# Designing a minibinder against a dockerin domain-containing protein

The target was a dockerin domain-containing protein from bacterium HR16, possibly a single domain of it.

Target sequence: MVGSRTLNLDSSGNYAFATYPGTYDLAFKASHWLRTVVPNVSVSGSSVTVNVSLTNGDIDGDNEVTLFDFGQLVAAFGSMPGDPNWNADADLDGDTEVTLFDFGVLVRNFGAIGDE

Starting minibinder: QSYAARLARARAKVRRRRRLSSEEEEEVEEEIIEYMERRNQLDVELRNKDGSSPESRNGEPARVVVVVQDIKGLPPPPQ

Predicted starting complex, target first:
């Protein structure tokens, strides 16, 4: 059985959802982050905590950090919200401006492939 | 740390760079707010490994708390 949810960050800096007890693989995805699958999560009792690490740089959403993502970053370089070339997915550090720092993220993670 | 402070900072960055009409300022502010809200979203797909379990049909839903820890390629958020 497969289900999908969109979660919003809570005031504690966490996400939460509810599901019936069982064993799941949980696939997490967010814009410009690679998909990460946490396998074999056993949901039982009243509450369970899942820790996940995400990898940044998937600007075009193809689940790989490649030269295509670099091309999108270059096209959006120097942009801020309101600029005609603004690309929110290229603002990898979240400071509302596409800069050389974002380029450093792509270089650091170049070649990374998200989970299926 | 503060959502309001981050919004104010983003708005100040745009204002410093461009002279905008009142209408343009409102449009850009809405864009910044939508952007910041989207960055806080996380999609999860639940994949049952062996189909449904007989025991899962009997139980009440359990709460799953997801903690995003080492965000590779970004500094950790300040706490």
């Amino acid at each position: 059985m497969v289900g999908s949810r969109t979660l919003n960050l809570d005031s504690s800096g966490n996400y939460a959802f509810a599901t019936y007890p069982g064993t799941y693989d949980l696939a997490f995805k967010a814009s410009h982050w690679l998909r990460t699958v946490v396998p074999n999560v056993s949901v039982s009792g009243s509450s369970v905590t899942v820790n996940v690490s995400l990898t940044n740089g998937d600007i075009d959403g193809d689940n790989e950090v490649t030269l295509f993502d670099f091309g999108q970053l270059v096209a959006a370089f120097g942009s801020m919200p309101g600029d005609p070339n603004w690309n929110a997915d290229a603002d990898l550090d979240g400071d509302t401006e596409v800069t050389l720092f974002d380029f450093g993220v792509l270089v650091r993670n170049f070649g990374a492939i998200g989970d299926e | 740390q503060s959502y309001a402070a981050r919004l104010a900072r983003a708005r100040a960055k745009v204002r410093r760079r461009r002279r905008l009409s009142s209408e343009e300022e409102e449009e850009v502010e809405e864009e910044i707010i939508e952007y910041m809200e989207r960055r806080n979203q996380l999609d999860v797909e639940l994949r049952n490994k062996d189909g449904s379990s007989p025991e899962s049909r009997n139980g009440e839903p359990a709460r799953v708390v997801v903690v995003v820890q080492d965000i590779k390629g970004l500094p950790p958020p300040p706490q």

All structures and binding outcomes described here were computed rather than measured.

## 1. E60I and P61I

We began with E60I and P61I, a pair predicted to be neutral, so the starting design stayed. Both positions lay in the binder loop leading into its second strand. Position 60 only grazed the target with either side chain. I61 kept proline's contact with target Y20 and added A18, but this extra hydrophobic contact brought no evident gain.

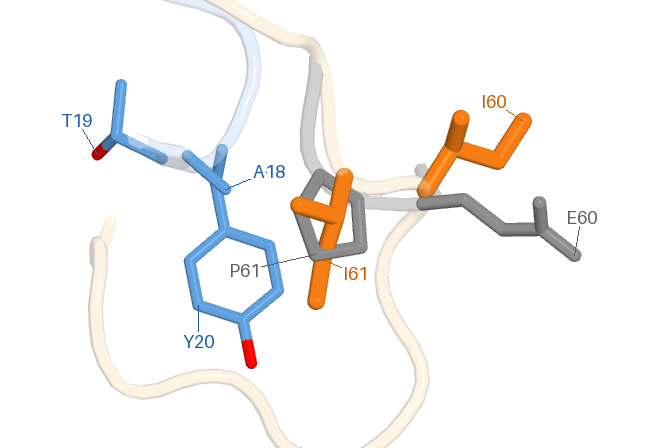
P61I and E60I near target A18, T19 and Y20, with old side chains gray, new ones orange and target residues blue, as in all the close-ups. In every panel, a dashed line is a polar contact in that particular model; the text goes by what most predictions agree on, which may be fewer bonds.

## 2. V64A and L74V

With V64A and L74V, the modelled interaction was about as strong as before, and neither was kept. In the second strand, V64 had rested against target F17, V43 and V48. Alanine gave up that packing, and its backbone paired with target T19 instead of F17. In the binder's tail, V74 lost leucine's contact with target D93. The contacts don't explain why these losses cost so little.

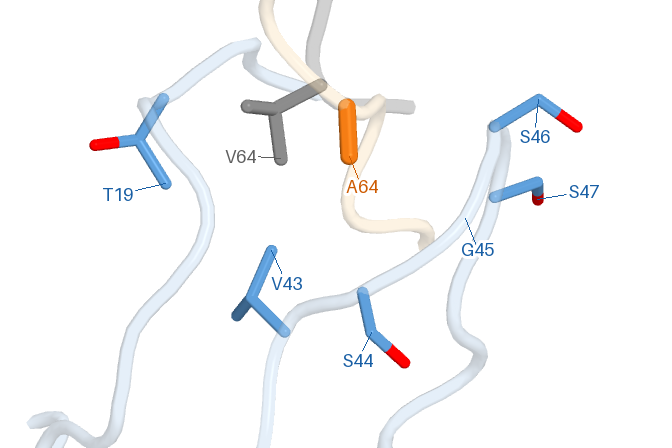
V64A near target T19 and V43 through S47, with the old binder overlaid on the new pose.

## 3. Y35F and D70L

Y35F with D70L was predicted to be strongly deleterious and was discarded. Y35, in the binder's second helix, had lain against target W86, A88, D91 and T96 and hydrogen-bonded to D91, while D70 in the tail touched target S53. The variant could not be placed reliably on the target. Losing the tyrosine hydroxyl may have mattered, but so may the leucine.

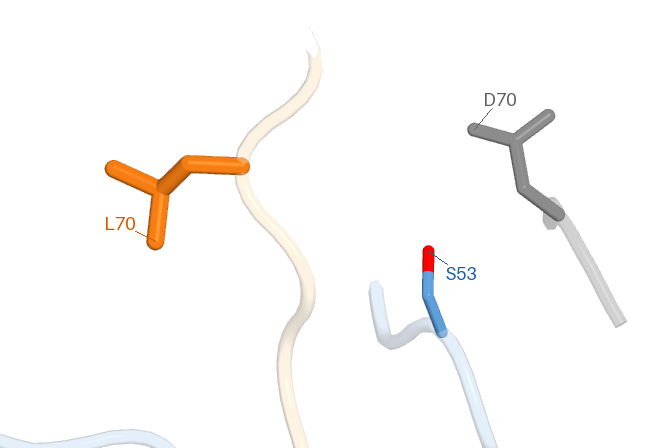
D70L near target S53, with the variant overlaid on the earlier design's pose.

## 4. R63L and D70N

The modelled interaction got stronger with R63L and D70N, and this variant became the best design so far. In the second strand, L63 kept its backbone pairing with target V48 but lost arginine's contacts with S46 and S47. N70 still touched target S53, and now also packed against L54 and hydrogen-bonded to its backbone. An amide can donate a hydrogen bond where a carboxylate cannot, a plausible advantage, though the two substitutions were not separated.

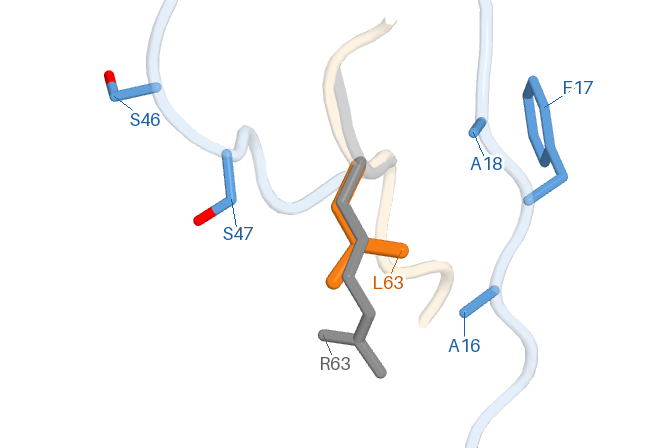
R63L near target A16, F17, A18, S46 and S47.

## 5. R38W and D43N

Next came R38W and D43N, which were predicted to be neutral and were left behind. On the second helix, tryptophan replaced arginine's hydrogen bond to target S31 and salt bridge to D89 with packing on S31, A88 and D89. In the first strand, N43 hydrogen-bonded to target S4 and the R5 backbone instead of T6. The exchanges may have roughly balanced.

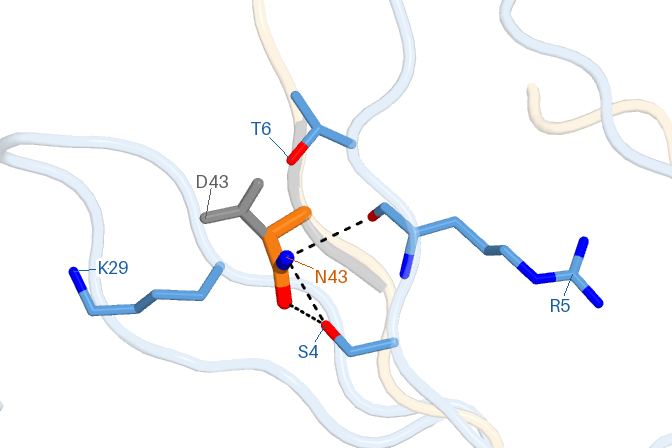
D43N near target S4, R5, T6 and K29.

## 6. L63Y, V66M and V68L

Combining L63Y, V66M and V68L weakened the modelled interaction, so the variant was dropped. All three enlarged side chains in the second strand. Y63 reached target P21, V43, S44 and G45, but M66 lost valine's packing on target Y15, F17 and F28, and L68 made only glancing contacts. The strand's backbone pairing slipped by one residue, suggesting that the bulkier set fitted the original arrangement poorly.

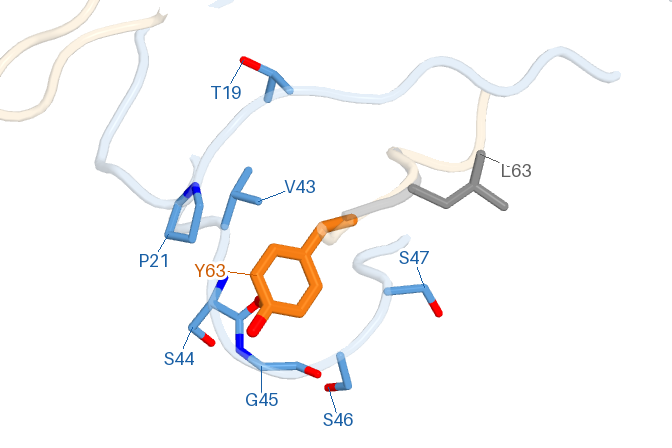
L63Y near target T19, P21 and V43 through S47.

## 7. E31D, V44T and N70P

E31D, V44T and N70P together made the modelled interaction much weaker, and none was retained. The pose shifted. On the second helix, the shorter D31 lost glutamate's contacts with target P81, G82 and W86. In the first strand, T44 hydrogen-bonded to target Y15 but stopped packing on R5, L7 and L26, perhaps because a hydroxyl suited this largely hydrophobic site poorly. P70 also lost the bond to target L54, so the blame could not be assigned.

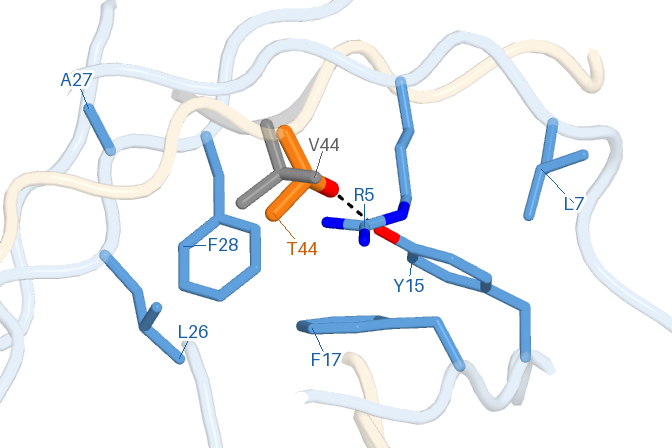
V44T near target R5, L7, Y15, F17, L26, A27 and F28.

## 8. R6K and E60F

For R6K and E60F the prediction was neutral, and the best design so far stood. R6, in the first helix, had only brushed target G94, and lysine made no consistent contact. F60 stayed as marginal to target Y20 and P21 as glutamate had been. Both positions probably lay too far out to matter much.

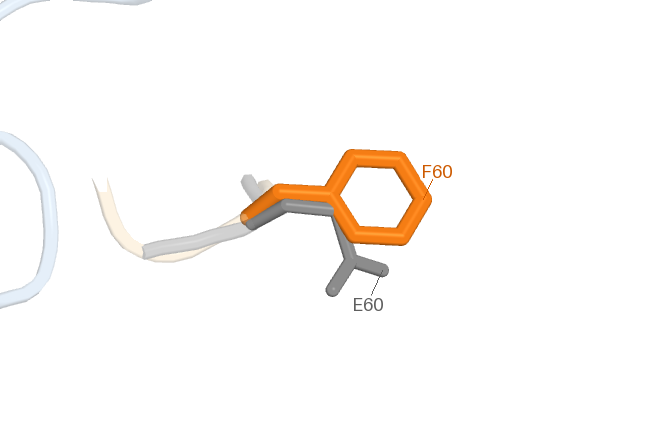
E60F, with no target residue close enough to be drawn.

## 9. Q41R, V68A and L74F

Q41R, V68A and L74F were jointly predicted to be beneficial, giving a new best design so far. R41, in the first strand, touched target T6 just as glutamine had. A68 kept target Y15 but let go of V52 and L54, and F74 only skimmed target L9 and G94. Elsewhere, binder Y35 gained hydrogen bonds to the backbone of target G94 and T96. The substituted residues' own contacts offered no clear explanation for the gain.

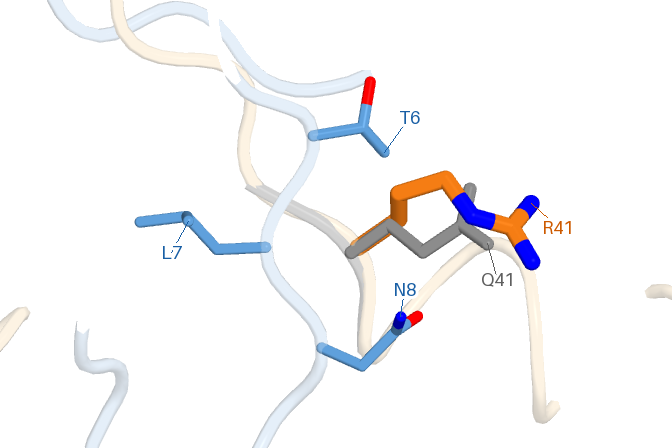
Q41R near target T6, L7 and N8.

## 10. K13R, L46I and V67K

The modelled interaction changed little with K13R, L46I and V67K, and the variant was set aside. In the first helix, R13 moved lysine's salt bridge from target D95 to E97. In the first strand, I46 kept leucine's packing on target F17, Y24 and L26. In the second, K67 added a hydrogen bond to target N14, while binder Y35 lost its recently gained bonds. Gains and losses may have cancelled.

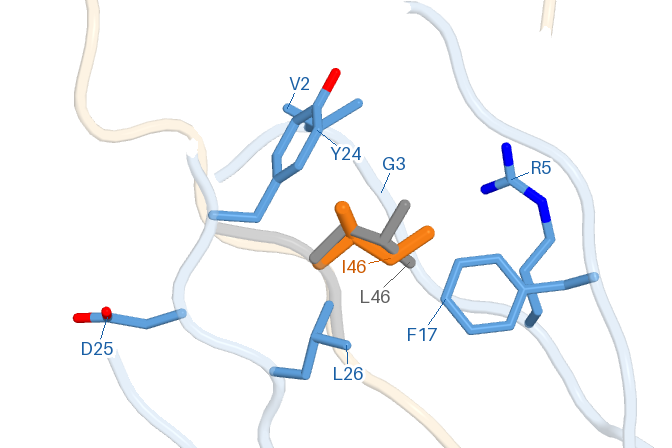
L46I near target V2, G3, R5, F17, Y24, D25 and L26.

## 11. V64N and V66I

V64N with V66I was predicted to be highly deleterious and went no further. The second strand slid by two residues: N64 paired with target T19 instead of F17, and I66 with F17 instead of Y15, losing valine's packing on Y15 and F28. Position 64 had moved similarly with alanine at little cost, so sliding alone seemed an insufficient reason. A polar amide at a hydrophobic site, or extra bulk at 66, may have been responsible.

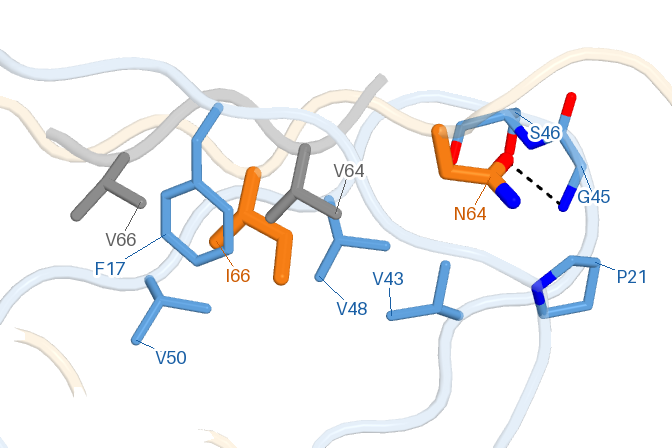
V66I and V64N near target F17, P21, V43, G45, S46, V48 and V50, with the old binder overlaid on the new pose.

## 12. Y35M, D50P and P76I

The set of Y35M, D50P and P76I gave a weaker modelled interaction and was not adopted. M35 still packed on target W86, A88 and T96, but lacked tyrosine's hydrogen bonds to D91, G94 and T96. In the binder's loops, P50 lost aspartate's bonds to target T23, and I76 lost proline's contact with target D10 and S11. Any of these losses could have contributed.

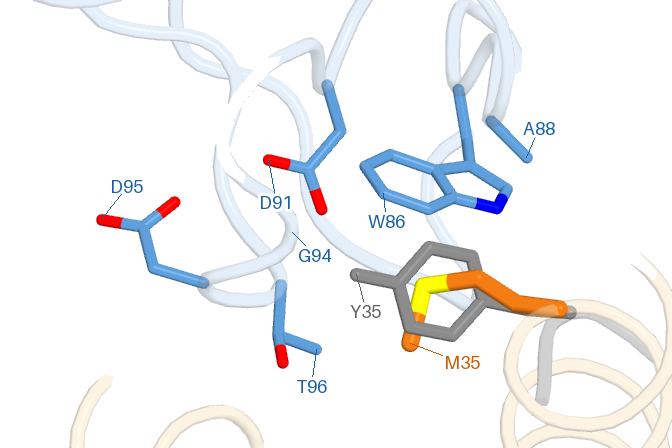
Y35M near target W86, A88, D91, G94, D95 and T96.

## 13. L42I, A62F and L63Y

L42I, A62F and L63Y were predicted to be deleterious as a group, and we kept the best design so far. In the first strand, I42 preserved leucine's contacts and added packing on target L7. In the second, F62 reached target P21, G45 and S46, and Y63 touched A18. Binder V64 lost its packing on target V48, hinting that the nearby rings disturbed the strand's fit. More contact did not mean stronger predicted binding.

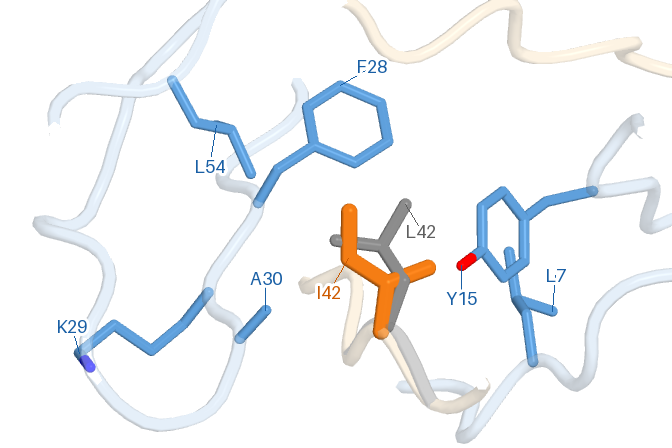
L42I near target L7, Y15, F28, K29, A30 and L54.

## 14. Y35V and N70L

Under Y35V and N70L, the modelled interaction got weaker, so both were dropped. V35 still touched target W86 and T96, but lost A88, D91 and tyrosine's hydrogen bonds. L70 packed on target W33 and L54 without asparagine's bond to the L54 backbone. As in variant 3, both positions lost their polar groups together, suggesting that at least one of those groups mattered.

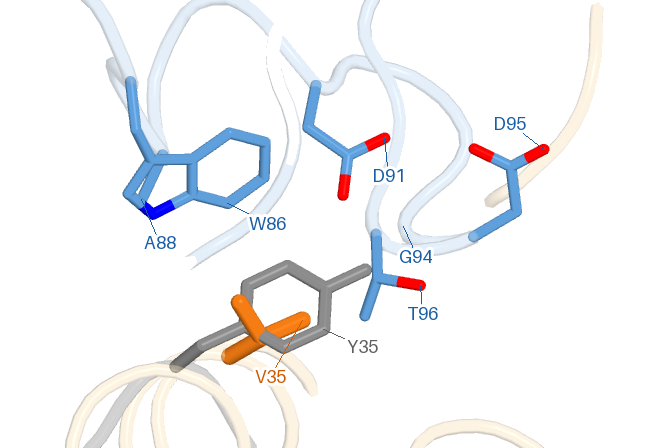
Y35V near target W86, A88, D91, G94, D95 and T96.

## 15. P61Q and A62P

P61Q and A62P sharply weakened the modelled interaction and were discarded. Q61 lost proline's packing on target T19 and Y20. At the start of the second strand, A62 had paired with the backbone of target T19, whereas P62 held no lasting contact. Proline has no backbone amide hydrogen to donate, which probably disrupted this end of the strand.

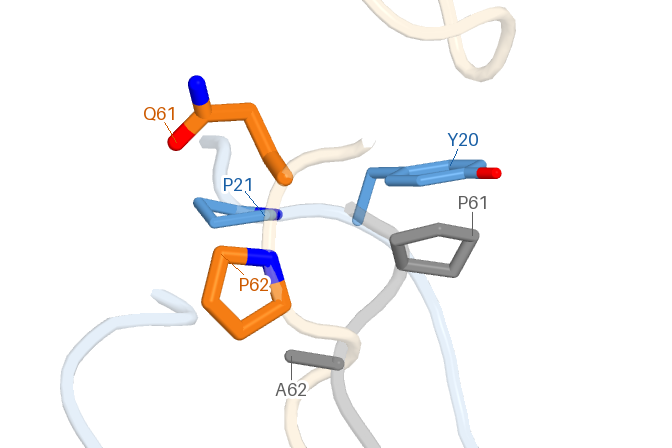
A62P and P61Q near target Y20 and P21, with the old binder overlaid on the new pose.

## 16. L46F and E60Q

A neutral prediction followed L46F and E60Q, and neither was carried forward. F46 kept its packing on target F17 and Y24, gaining V2 and S4 while losing T19 and L26. Q60 remained peripheral. Taken with the earlier isoleucine, this suggested that position 46 accepted hydrophobic side chains of several shapes.

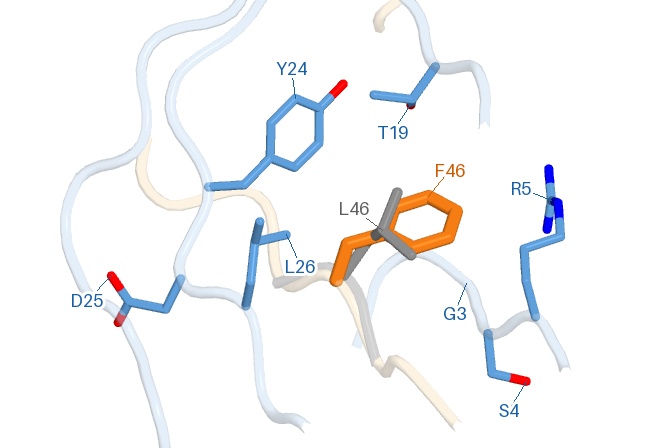
L46F near target G3, S4, R5, T19, Y24, D25 and L26.

## 17. A10I and V67K

A10I with V67K was predicted to be beneficial and became the best design so far. In the first helix, the larger I10 packed against target T96, which alanine had by then only grazed, and binder K13 gained a hydrogen bond to the same residue. K67 kept valine's backbone pairing, hydrogen-bonded to target N14 and touched T49. Since V67K had also appeared in a neutral variant, I10 was a plausible source of the gain, though it was never tested alone.

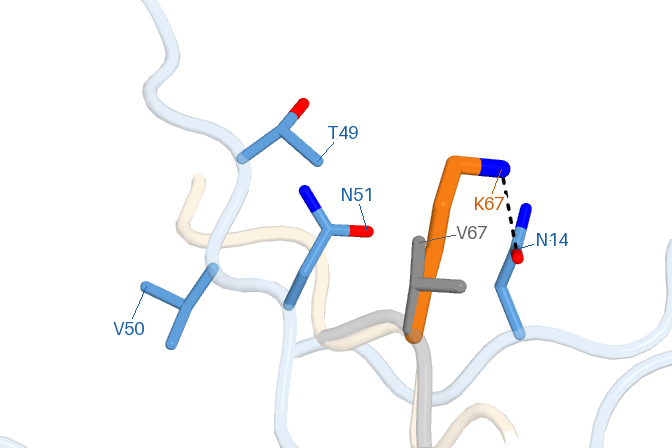
V67K near target N14, T49, V50 and N51.

## 18. K49D and A62E

With K49D and A62E, the modelled interaction became much weaker, and the variant was not kept. K49, just beyond the first strand, had formed a salt bridge with target D25 and hydrogen bonds with T23 and N40. Aspartate lost these and put a negative charge beside D25, which was probably repulsive. E62 also lost the backbone pairing with target T19, so the charge reversal may not have acted alone.

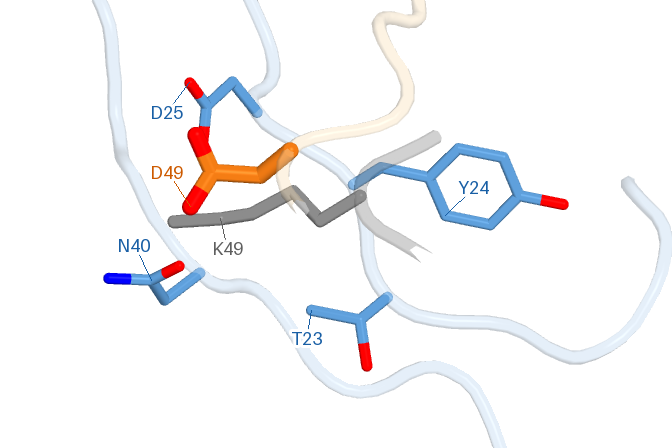
K49D near target T23, Y24, D25 and N40.

## The final design and what this target favors

The best design overall was variant 17, carrying A10I, Q41R, R63L, V67K, V68A, D70N and L74F. Its predicted binding was far stronger than the starting design's, and its interface was modelled with confidence.

Final minibinder: QSYAARLARIRAKVRRRRRLSSEEEEEVEEEIIEYMERRNRLDVELRNKDGSSPESRNGEPALVVVKAQNIKGFPPPPQ

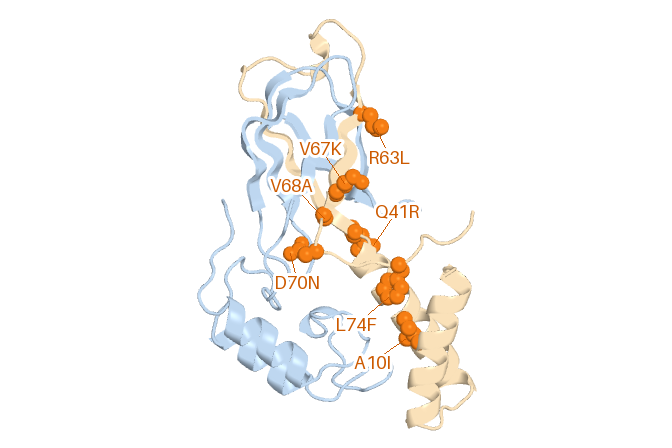
The whole final complex, with the target pale blue, the binder pale orange and side chains that differ from the start as orange spheres.

Substitutions always came in groups, so preferences at single positions are inferences. The predictions favored two binder strands paired with the target's backbone, with hydrophobic L42, V44, L46 and V66 against a surface formed by target Y15, F17, Y24, L26 and F28. Position 46 tolerated different shapes, while small residues seemed to suit 62, 64, 66 and 68.

Around that core, they favored tyrosine at binder position 35 for both packing and hydrogen bonding near target D91, lysine at 49 opposite target D25, and asparagine at 70 beside target L54. Binder I10 against target T96 and binder E31 reaching target G82 and W86 also belonged to the preferred design, while position 60 appeared indifferent.

The predictions disfavored variants that enlarged the second strand's small side chains, put tyrosine at 63 or proline at 62, introduced polar groups at 44 or 64, removed the hydrogen-bonding groups at 35 and 70, or placed a negative charge beside target D25.